# Designing a minibinder against Mucispirillum PolC-type DNA polymerase III

Target, PolC-type DNA polymerase III from Mucispirillum (possibly a single domain): MRNTPFNQLTYTVIDTETTGYSPKYAKMVEIAAVKIYPDYQIDYNDTFSALINPEIDIPYNAYKIHRISNEMVQDKPLIHEVLPSFLSFASKSIIVGHNINFDMRFIEYEAACCLLELPFSCSIDTLKIAKKAVPGLSAYKLDNLINYFNINISLPENDRHRALFDAVNTAIILTECFKILEKQGICNISHL

Starting binder: MSKNKSYKEELKIRDQEIDDFEFKVAKYVEDEFDDDFDDEDTFELFDLLDEILHIIRQELKKQ

Co-folded model of the target and the binder:
């Protein structure tokens, strides 16, 4: 893996929505993922998306960000019911996200509570990759990078689940950043 | 605010005030640390903040 070129690896790009910032007291309410296969092939039909019942009221400030209401999640599966399927989806791949350690803290906490092992070989943070590939931008938030790369996607599903939309955009940003790094001679994860 | 509130409604209002405070702190941290929100020190700060707020909520319920 260390000497394998970026374009020969498989990635699972994730995004989550939560009720807050610390996994001890906050809960996930949505998790989504999309696969990137070798040669940067994003498979829009190979996705994971689930709303999750957090078993707590969703704070209004969290709702304002992601628009997931108590009513949307009250009849959805619990995290221990969702997590095994997500981990199976992400198995034998590199986990990717924008500010990935935020998402990974929640996933790691819940996996430990469920006595589940994480199948990830390593993780990549698209924020850090973008700073390396495209230095000197004023901001590296997801929306800024979407505008910078002029990304315009339309998912066929209902847009009420923001996490999948963000995961797909993050996947596209990763592939664009890797193409830039390749032109600079940076082709392997060991060179990051 | 003059209302006939239940004990449950008072607890919900206090929980919302604590959530609003946490949100203000989080926004301040995001603005001060640019886009590098998920570093180790930031996570430790938020973990400590949430623990303190949890203790505060528990003490308020005793009253």
């Amino acid at each position: 893996m260390r000497n394998t070129p970026f374009n020969q690896l498989t990635y699972t790009v994730i995004d989550t929505e939560t009720t807050g910032y610390s996994p001890k007291y906050a809960k996930m309410v949505e998790i989504a993922a999309v696969k990137i296969y070798p040669d940067y092939q994003i498979d829009y039909n190979d996705t994971f998306s689930a709303l999750i019942n957090p078993e707590i009221d969703i704070p209004y400030n969290a709702y304002k960000i992601h628009r997931i209401s108590n009513e949307m999640v009250q009849d959805k599966p619990l995290i221990h019911e969702v997590l095994p399927s997500f981990l199976s989806f992400a198995s034998k791949s590199i986990i990717v996200g924008h500010n990935i350690n935020f998402d990974m803290r929640f996933i790691e906490y819940e996996a430990a509570c469920c006595l589940l092992e994480l199948p990830f070989s390593c993780s990549i943070d698209t924020l850090k990759i973008a700073k390396k590939a495209v230095p000197g931008l004023s901001a590296y938030k997801l929306d800024n990078l979407i505008n910078y790369f002029n990304i315009n996607i339309s998912l066929p599903e209902n847009d009420r689940h923001r996490a999948l939309f963000d995961a797909v955009n993050t996947a596209i940003i990763l592939t664009e950043c890797f193409k830039i790094l390749e032109k600079q001679g940076i082709c392997n994860i060991s060179h990051l | 605010m003059s209302k006939n509130k239940s004990y449950k409604e008072e607890l919900k209002i206090r929980d919302q005030e604590i959530d609003d405070f946490e949100f203000k702190v989080a926004k301040y941290v995001e603005d001060e640390f640019d886009d590098d929100f998920d570093d180790e020190d930031t996570f430790e700060l938020f973990d400590l903040l949430d623990e303190i707020l949890h203790i505060i909520r528990q003490e308020l319920k005793k009253q």

All structures and outcomes described here were computed from models of the binding interface, not measured.

## The binder's loop and flanking helices

The first trial combined D35->N, in the loop between the binder's helices, with F43->L in helix 2. Predicted affinity stayed about the same, and the starting design remained the parent. D35 had rested against target Y140 and hydrogen-bonded to its backbone, whereas N35 made a backbone hydrogen bond to target N99 and leaned on K141. The F43 ring had covered target N101, F102 and R105, of which the smaller leucine kept only R105.

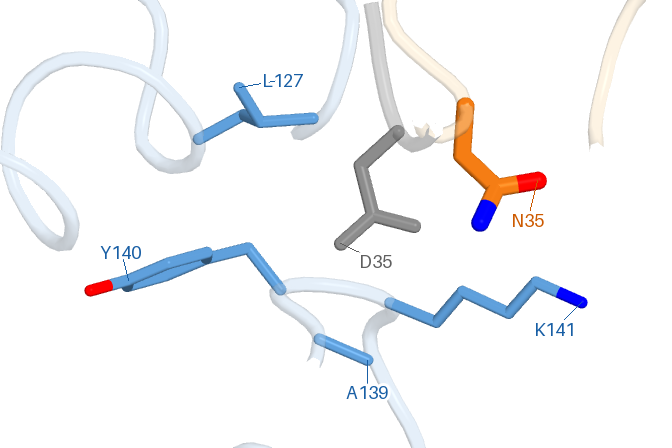
D35->N beside target L127, Y140 and K141, with the old side chain in gray, the new one in orange and target residues in blue. The close-ups each come from a single predicted structure, whose polar contacts are dashed; the text follows the consensus of the predictions, so the two can differ.

Next came E22->L and F23->I in helix 1, which made no real difference to predicted binding and were not kept. E22 had lain against target Y21, but the leucine found no stable partner. I23 touched target N61 as the phenylalanine had. Binder D19 and D20 lost their hydrogen bonds to N61, and binder F37 lost target F102. Meanwhile, binder F46, L49 and D50 picked up target F102, Y21 and G20, respectively, so gains along helix 2 may have offset the losses.

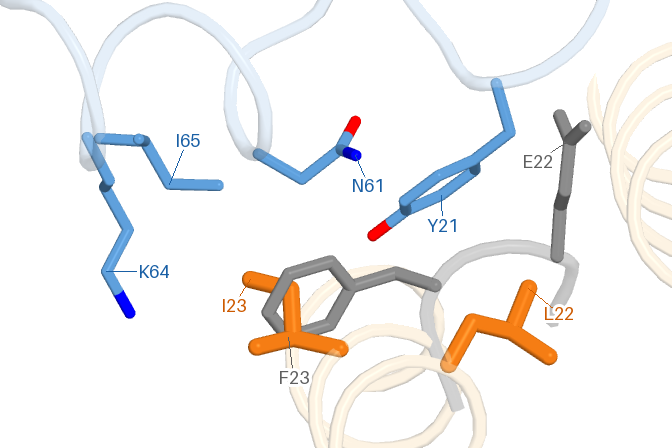
E22->L and F23->I with target Y21, N61, K64 and I65.

F23->W in helix 1, paired with D47->F in helix 2, was predicted to weaken binding. The variant could not be placed reliably on the target, leaving only the old contacts to reason from. Tryptophan needed more room than F23 had occupied beside target N61. Phenylalanine could supply neither the hydrogen bond from D47 to target S22 nor its salt bridge with R105. Either substitution could have been responsible.

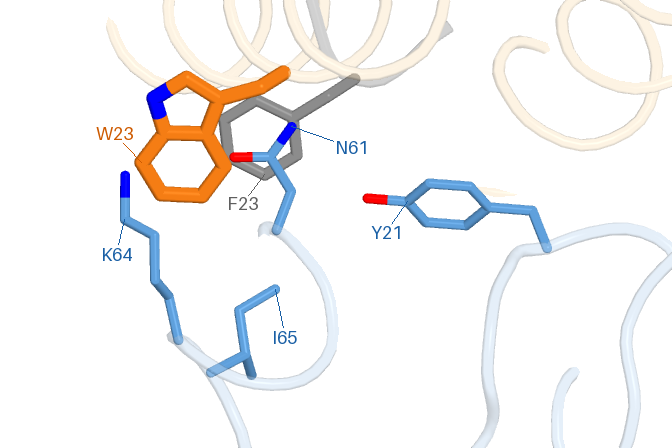
F23->W with target Y21, N61, K64 and I65.

With F37->Y in the loop and F46->T in helix 2, predicted affinity fell, and the binding mode was again uncertain. Both phenylalanines had lain against target Y21, and F37 also reached F102. One substitution added a hydroxyl to this aromatic cluster, while the other replaced a ring with a short, polar side chain less suited to a helix. Together they may have disrupted the hydrophobic cover over Y21.

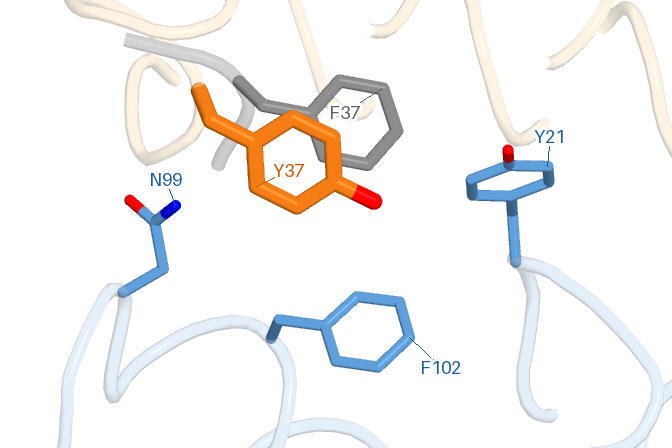
F37->Y with target Y21, N99 and F102.

## Around target S22, N101 and R105

The following trial paired F43->L with D50->E, both in helix 2, and predicted affinity rose. D50 had simply rested against target S22 and Y25. Longer by a methylene, E50 lay along target Y21 and S22 and hydrogen-bonded to their backbone. L43 retained target N101 and R105 but not F102, and binder D38 gained a hydrogen bond to the backbone of target I100. The glutamate's reach was a plausible explanation, since F43->L had brought no gain alongside D35->N, but neither substitution was tested alone. Both were carried into the new parent.

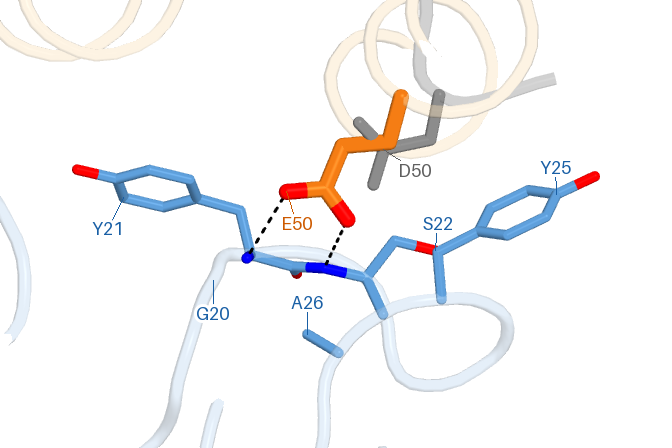
D50->E with target G20, Y21, S22 and Y25.

The loop substitution D38->S left predicted affinity essentially unchanged. D38 had nestled against target N99, N101 and F102 and hydrogen-bonded to the backbone of I100 and N101, at the cost of sitting near the negative charge of target D125. Serine stayed against the same patch but hydrogen-bonded to N99 and D125 instead. Binder F37 also gained a backbone hydrogen bond to N99, and binder L43 reached F102. One polar network apparently stood in for another, and the parent kept D38.

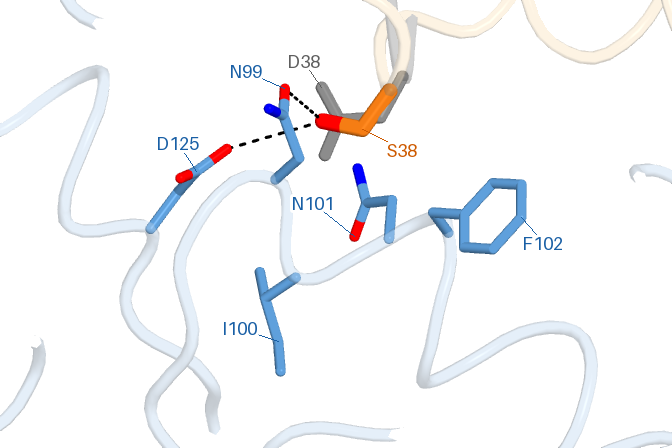
D38->S with target N99, I100, N101, F102 and D125.

L43->T and H54->V, both in helix 2, were predicted to weaken binding greatly, and no dependable model of the complex emerged. L43 had contacted target N101 and R105, while H54 had lain against target Y25. The shorter replacements may have fallen short of those partners. Both also branch at the beta carbon, which tends to destabilize a helix, and their effects could not be separated.

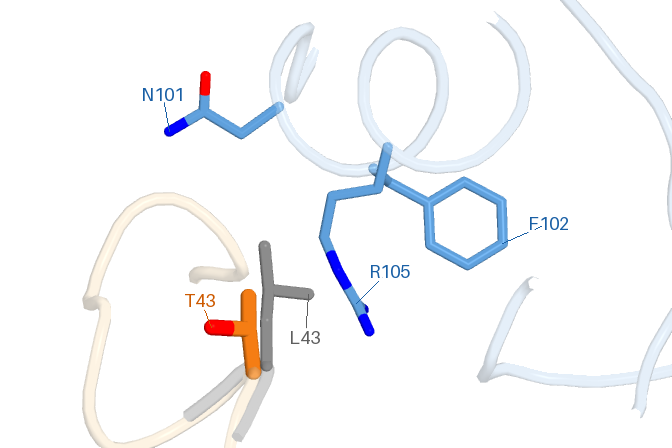
L43->T with target N101, F102 and R105.

Predicted affinity dropped sharply with D47->R and E51->D, a turn apart in helix 2. The variant's position on the target was unresolved. In the parent, D47 had paired with target R105 and S22, while E51 had formed a salt bridge with target K24 and both touched and hydrogen-bonded to Y25. Arginine would have brought a positive charge up to R105, and aspartate may have been too short to do the work of E51.

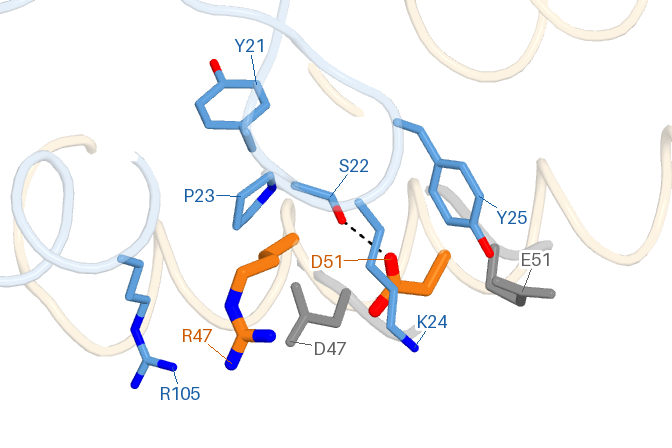
D47->R and E51->D with target S22, K24, Y25 and R105.

Combining D20->L in helix 1 with D47->A in helix 2 also brought a large fall in predicted affinity, with no trustworthy bound arrangement. Leucine could not reproduce the hydrogen bond from D20 to target N61, and alanine offered no polar group to target S22 or R105. Every variant so far lacking D47 had fared worse than its parent, but each had carried a second substitution.

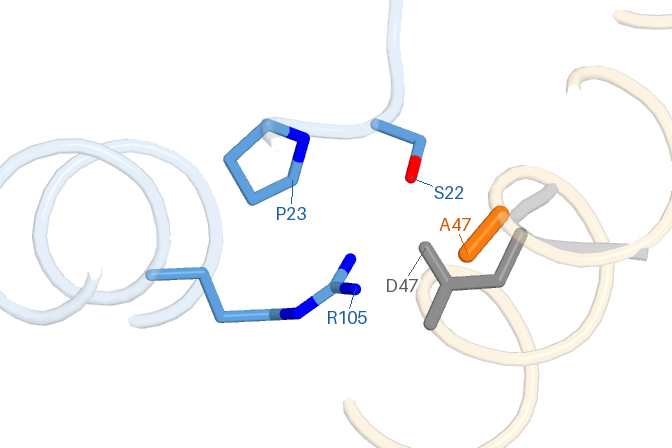
D47->A with target S22, P23 and R105, shown with the variant laid onto the parent's pose.

## The loop and the start of helix 2

On its own, D34->P in the loop was predicted to strengthen binding, and this variant became the parent. D34 had made no lasting contact with the target, and the proline only grazed target L127. The larger changes were among its neighbors: binder E30 settled against target K141, binder D35 against L127, and binder F37 against Y21 while leaving N99. Proline restricts the backbone, so it may have held the loop in a shape that presented those residues better. It also removed a charge from a very acidic stretch.

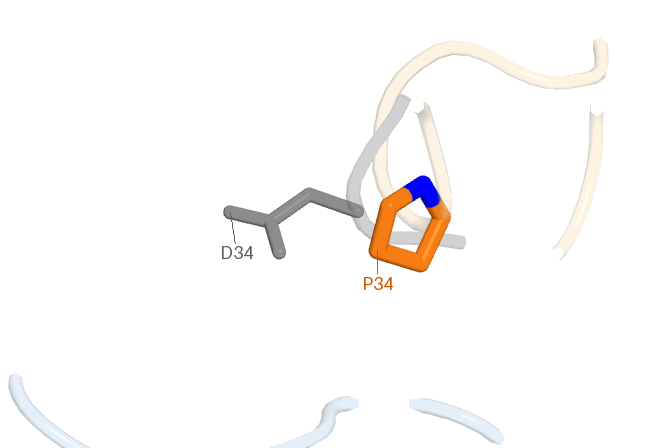
D34->P in the binder's loop, with no target residue close enough to be drawn.

L43->K in helix 2 cut predicted affinity steeply. In this parent the leucine had touched target N101, F102 and R105. Lysine kept only R105, bringing like charges together. The loop suffered too, as binder D38 lost its hydrogen bonds to the backbone of target I100 and N101, and binder D35 left L127. Shrinking to a contact with R105 alone had been tolerated in the first trial, so the positive charge and the loosened loop seemed the likelier causes.

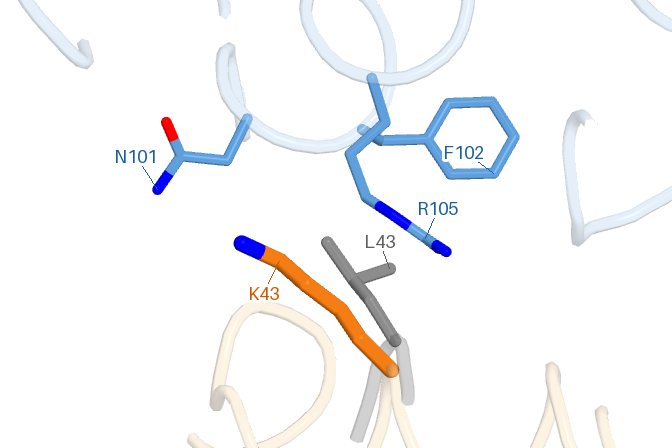
L43->K with target N101, F102 and R105.

Back in the loop, D38->N lowered predicted affinity. Asparagine still touched target N99 and F102, but it lost contact with N101 and the hydrogen bonds to the backbone of I100 and N101. Binder D35 and F37 also came away from target L127 and F102, respectively. Removing the charge near target D125 was evidently not enough. Unlike serine, asparagine made no replacement hydrogen bonds, which suggested that anchoring mattered more here than relieving repulsion.

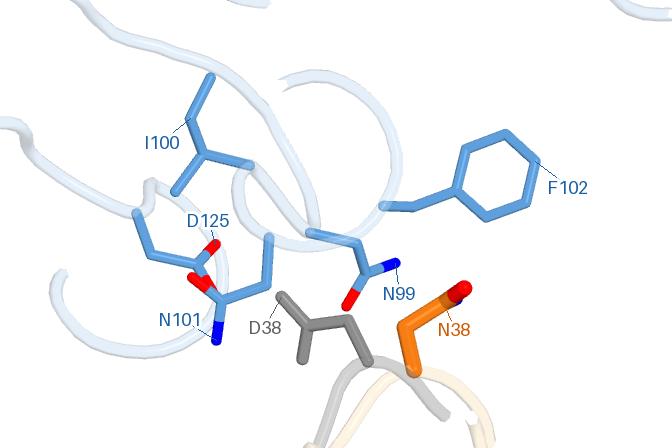
D38->N with target N99, I100, N101, F102 and D125.

## Around target R105, Y21 and N101

The single substitution D47->S in helix 2 was predicted to weaken binding severely. Serine kept a hydrogen bond to target S22 and made one to R105, but being neutral, it could not preserve the aspartate's salt bridge with that arginine. This pointed to the negative charge as the key feature of position 47, consistent with the earlier phenylalanine, arginine and alanine variants.

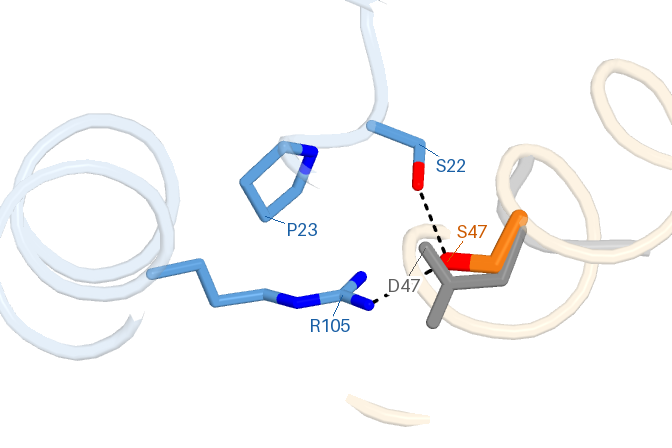
D47->S with target S22, P23 and R105.

I18->L and E22->M in helix 1 raised predicted affinity, and both were carried forward. Neither residue at position 18 had a persistent target contact, though leucine generally suits a helix better than isoleucine. M22 lay against target Y21 as E22 had, now offering the ring a flexible, nonpolar side chain. The leucine tried there earlier had not held that contact, so shape may have mattered as well as hydrophobicity. Binder D31 also gained a salt bridge with target K141. The benefit could not be assigned to either substitution alone.

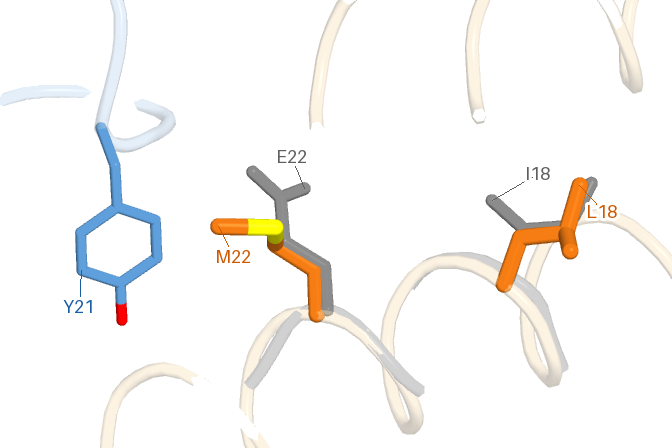
I18->L and E22->M with target Y21.

D38->T in the loop, together with L43->A in helix 2, sent predicted affinity far below the parent's. Threonine kept none of the contacts that D38 had made with target N99 through F102. Alanine touched target R105 but no longer N101. Binder F37 lost both target Y21 and F102, while binder D39 moved against N101, placing its own negative charge near target D125. The loop appeared to have slipped out of register, although which substitution caused this was unclear.

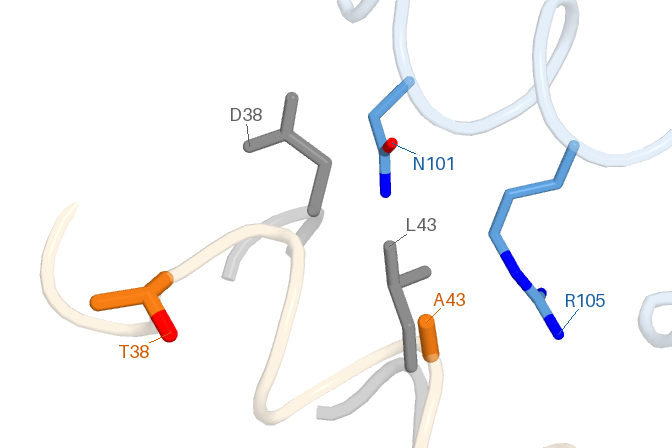
D38->T and L43->A with target N101 and R105, shown with the parent laid onto the variant's pose.

## The complete interface

The best design carried I18->L, E22->M, D34->P, F43->L and D50->E. Its interface was modelled with confidence, and its predicted affinity was far above that of the starting binder.

Final binder: MSKNKSYKEELKIRDQELDDFMFKVAKYVEDEFPDDFDDEDTLELFDLLEEILHIIRQELKKQ

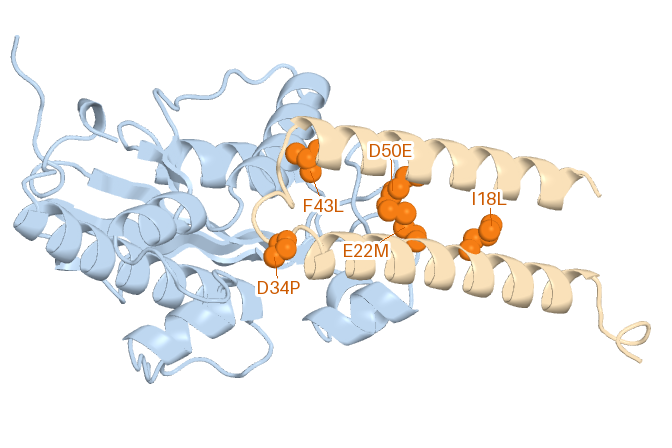
The final complex, with the target in pale blue, the binder in pale orange and side chains that differed from the start as orange spheres.

In helix 2, the predictions favored acidic side chains facing the target: D47 for R105 and S22, E50 for the backbone of Y21, and E51 for K24 and Y25. The evidence was clearest at position 47, where even a hydrogen-bonding serine was a poor substitute. Binder H54 added contact with target Y25, though it was never changed alone.

The favored design also surrounded target Y21 with nonpolar binder residues M22, A26, F37 and F46, with F37 extending to target F102. Binder position 43 accepted leucine or phenylalanine against target N101 and R105. Lysine there was strongly disfavored, as were the pairs containing threonine or alanine.

In the loop, the predictions favored proline at position 34 and a small hydrogen-bonding anchor at 38, where aspartate or serine served but asparagine did not. Around the edges, binder E30 and D31 paired with target K141, binder D35 with K131, and binder D19, D20 and F23 met N61, although these contacts were less directly tested. Overall, the predictions argued against neutralizing position 47, putting positive charge beside target R105, or loosening the loop's hold on target N99 through F102.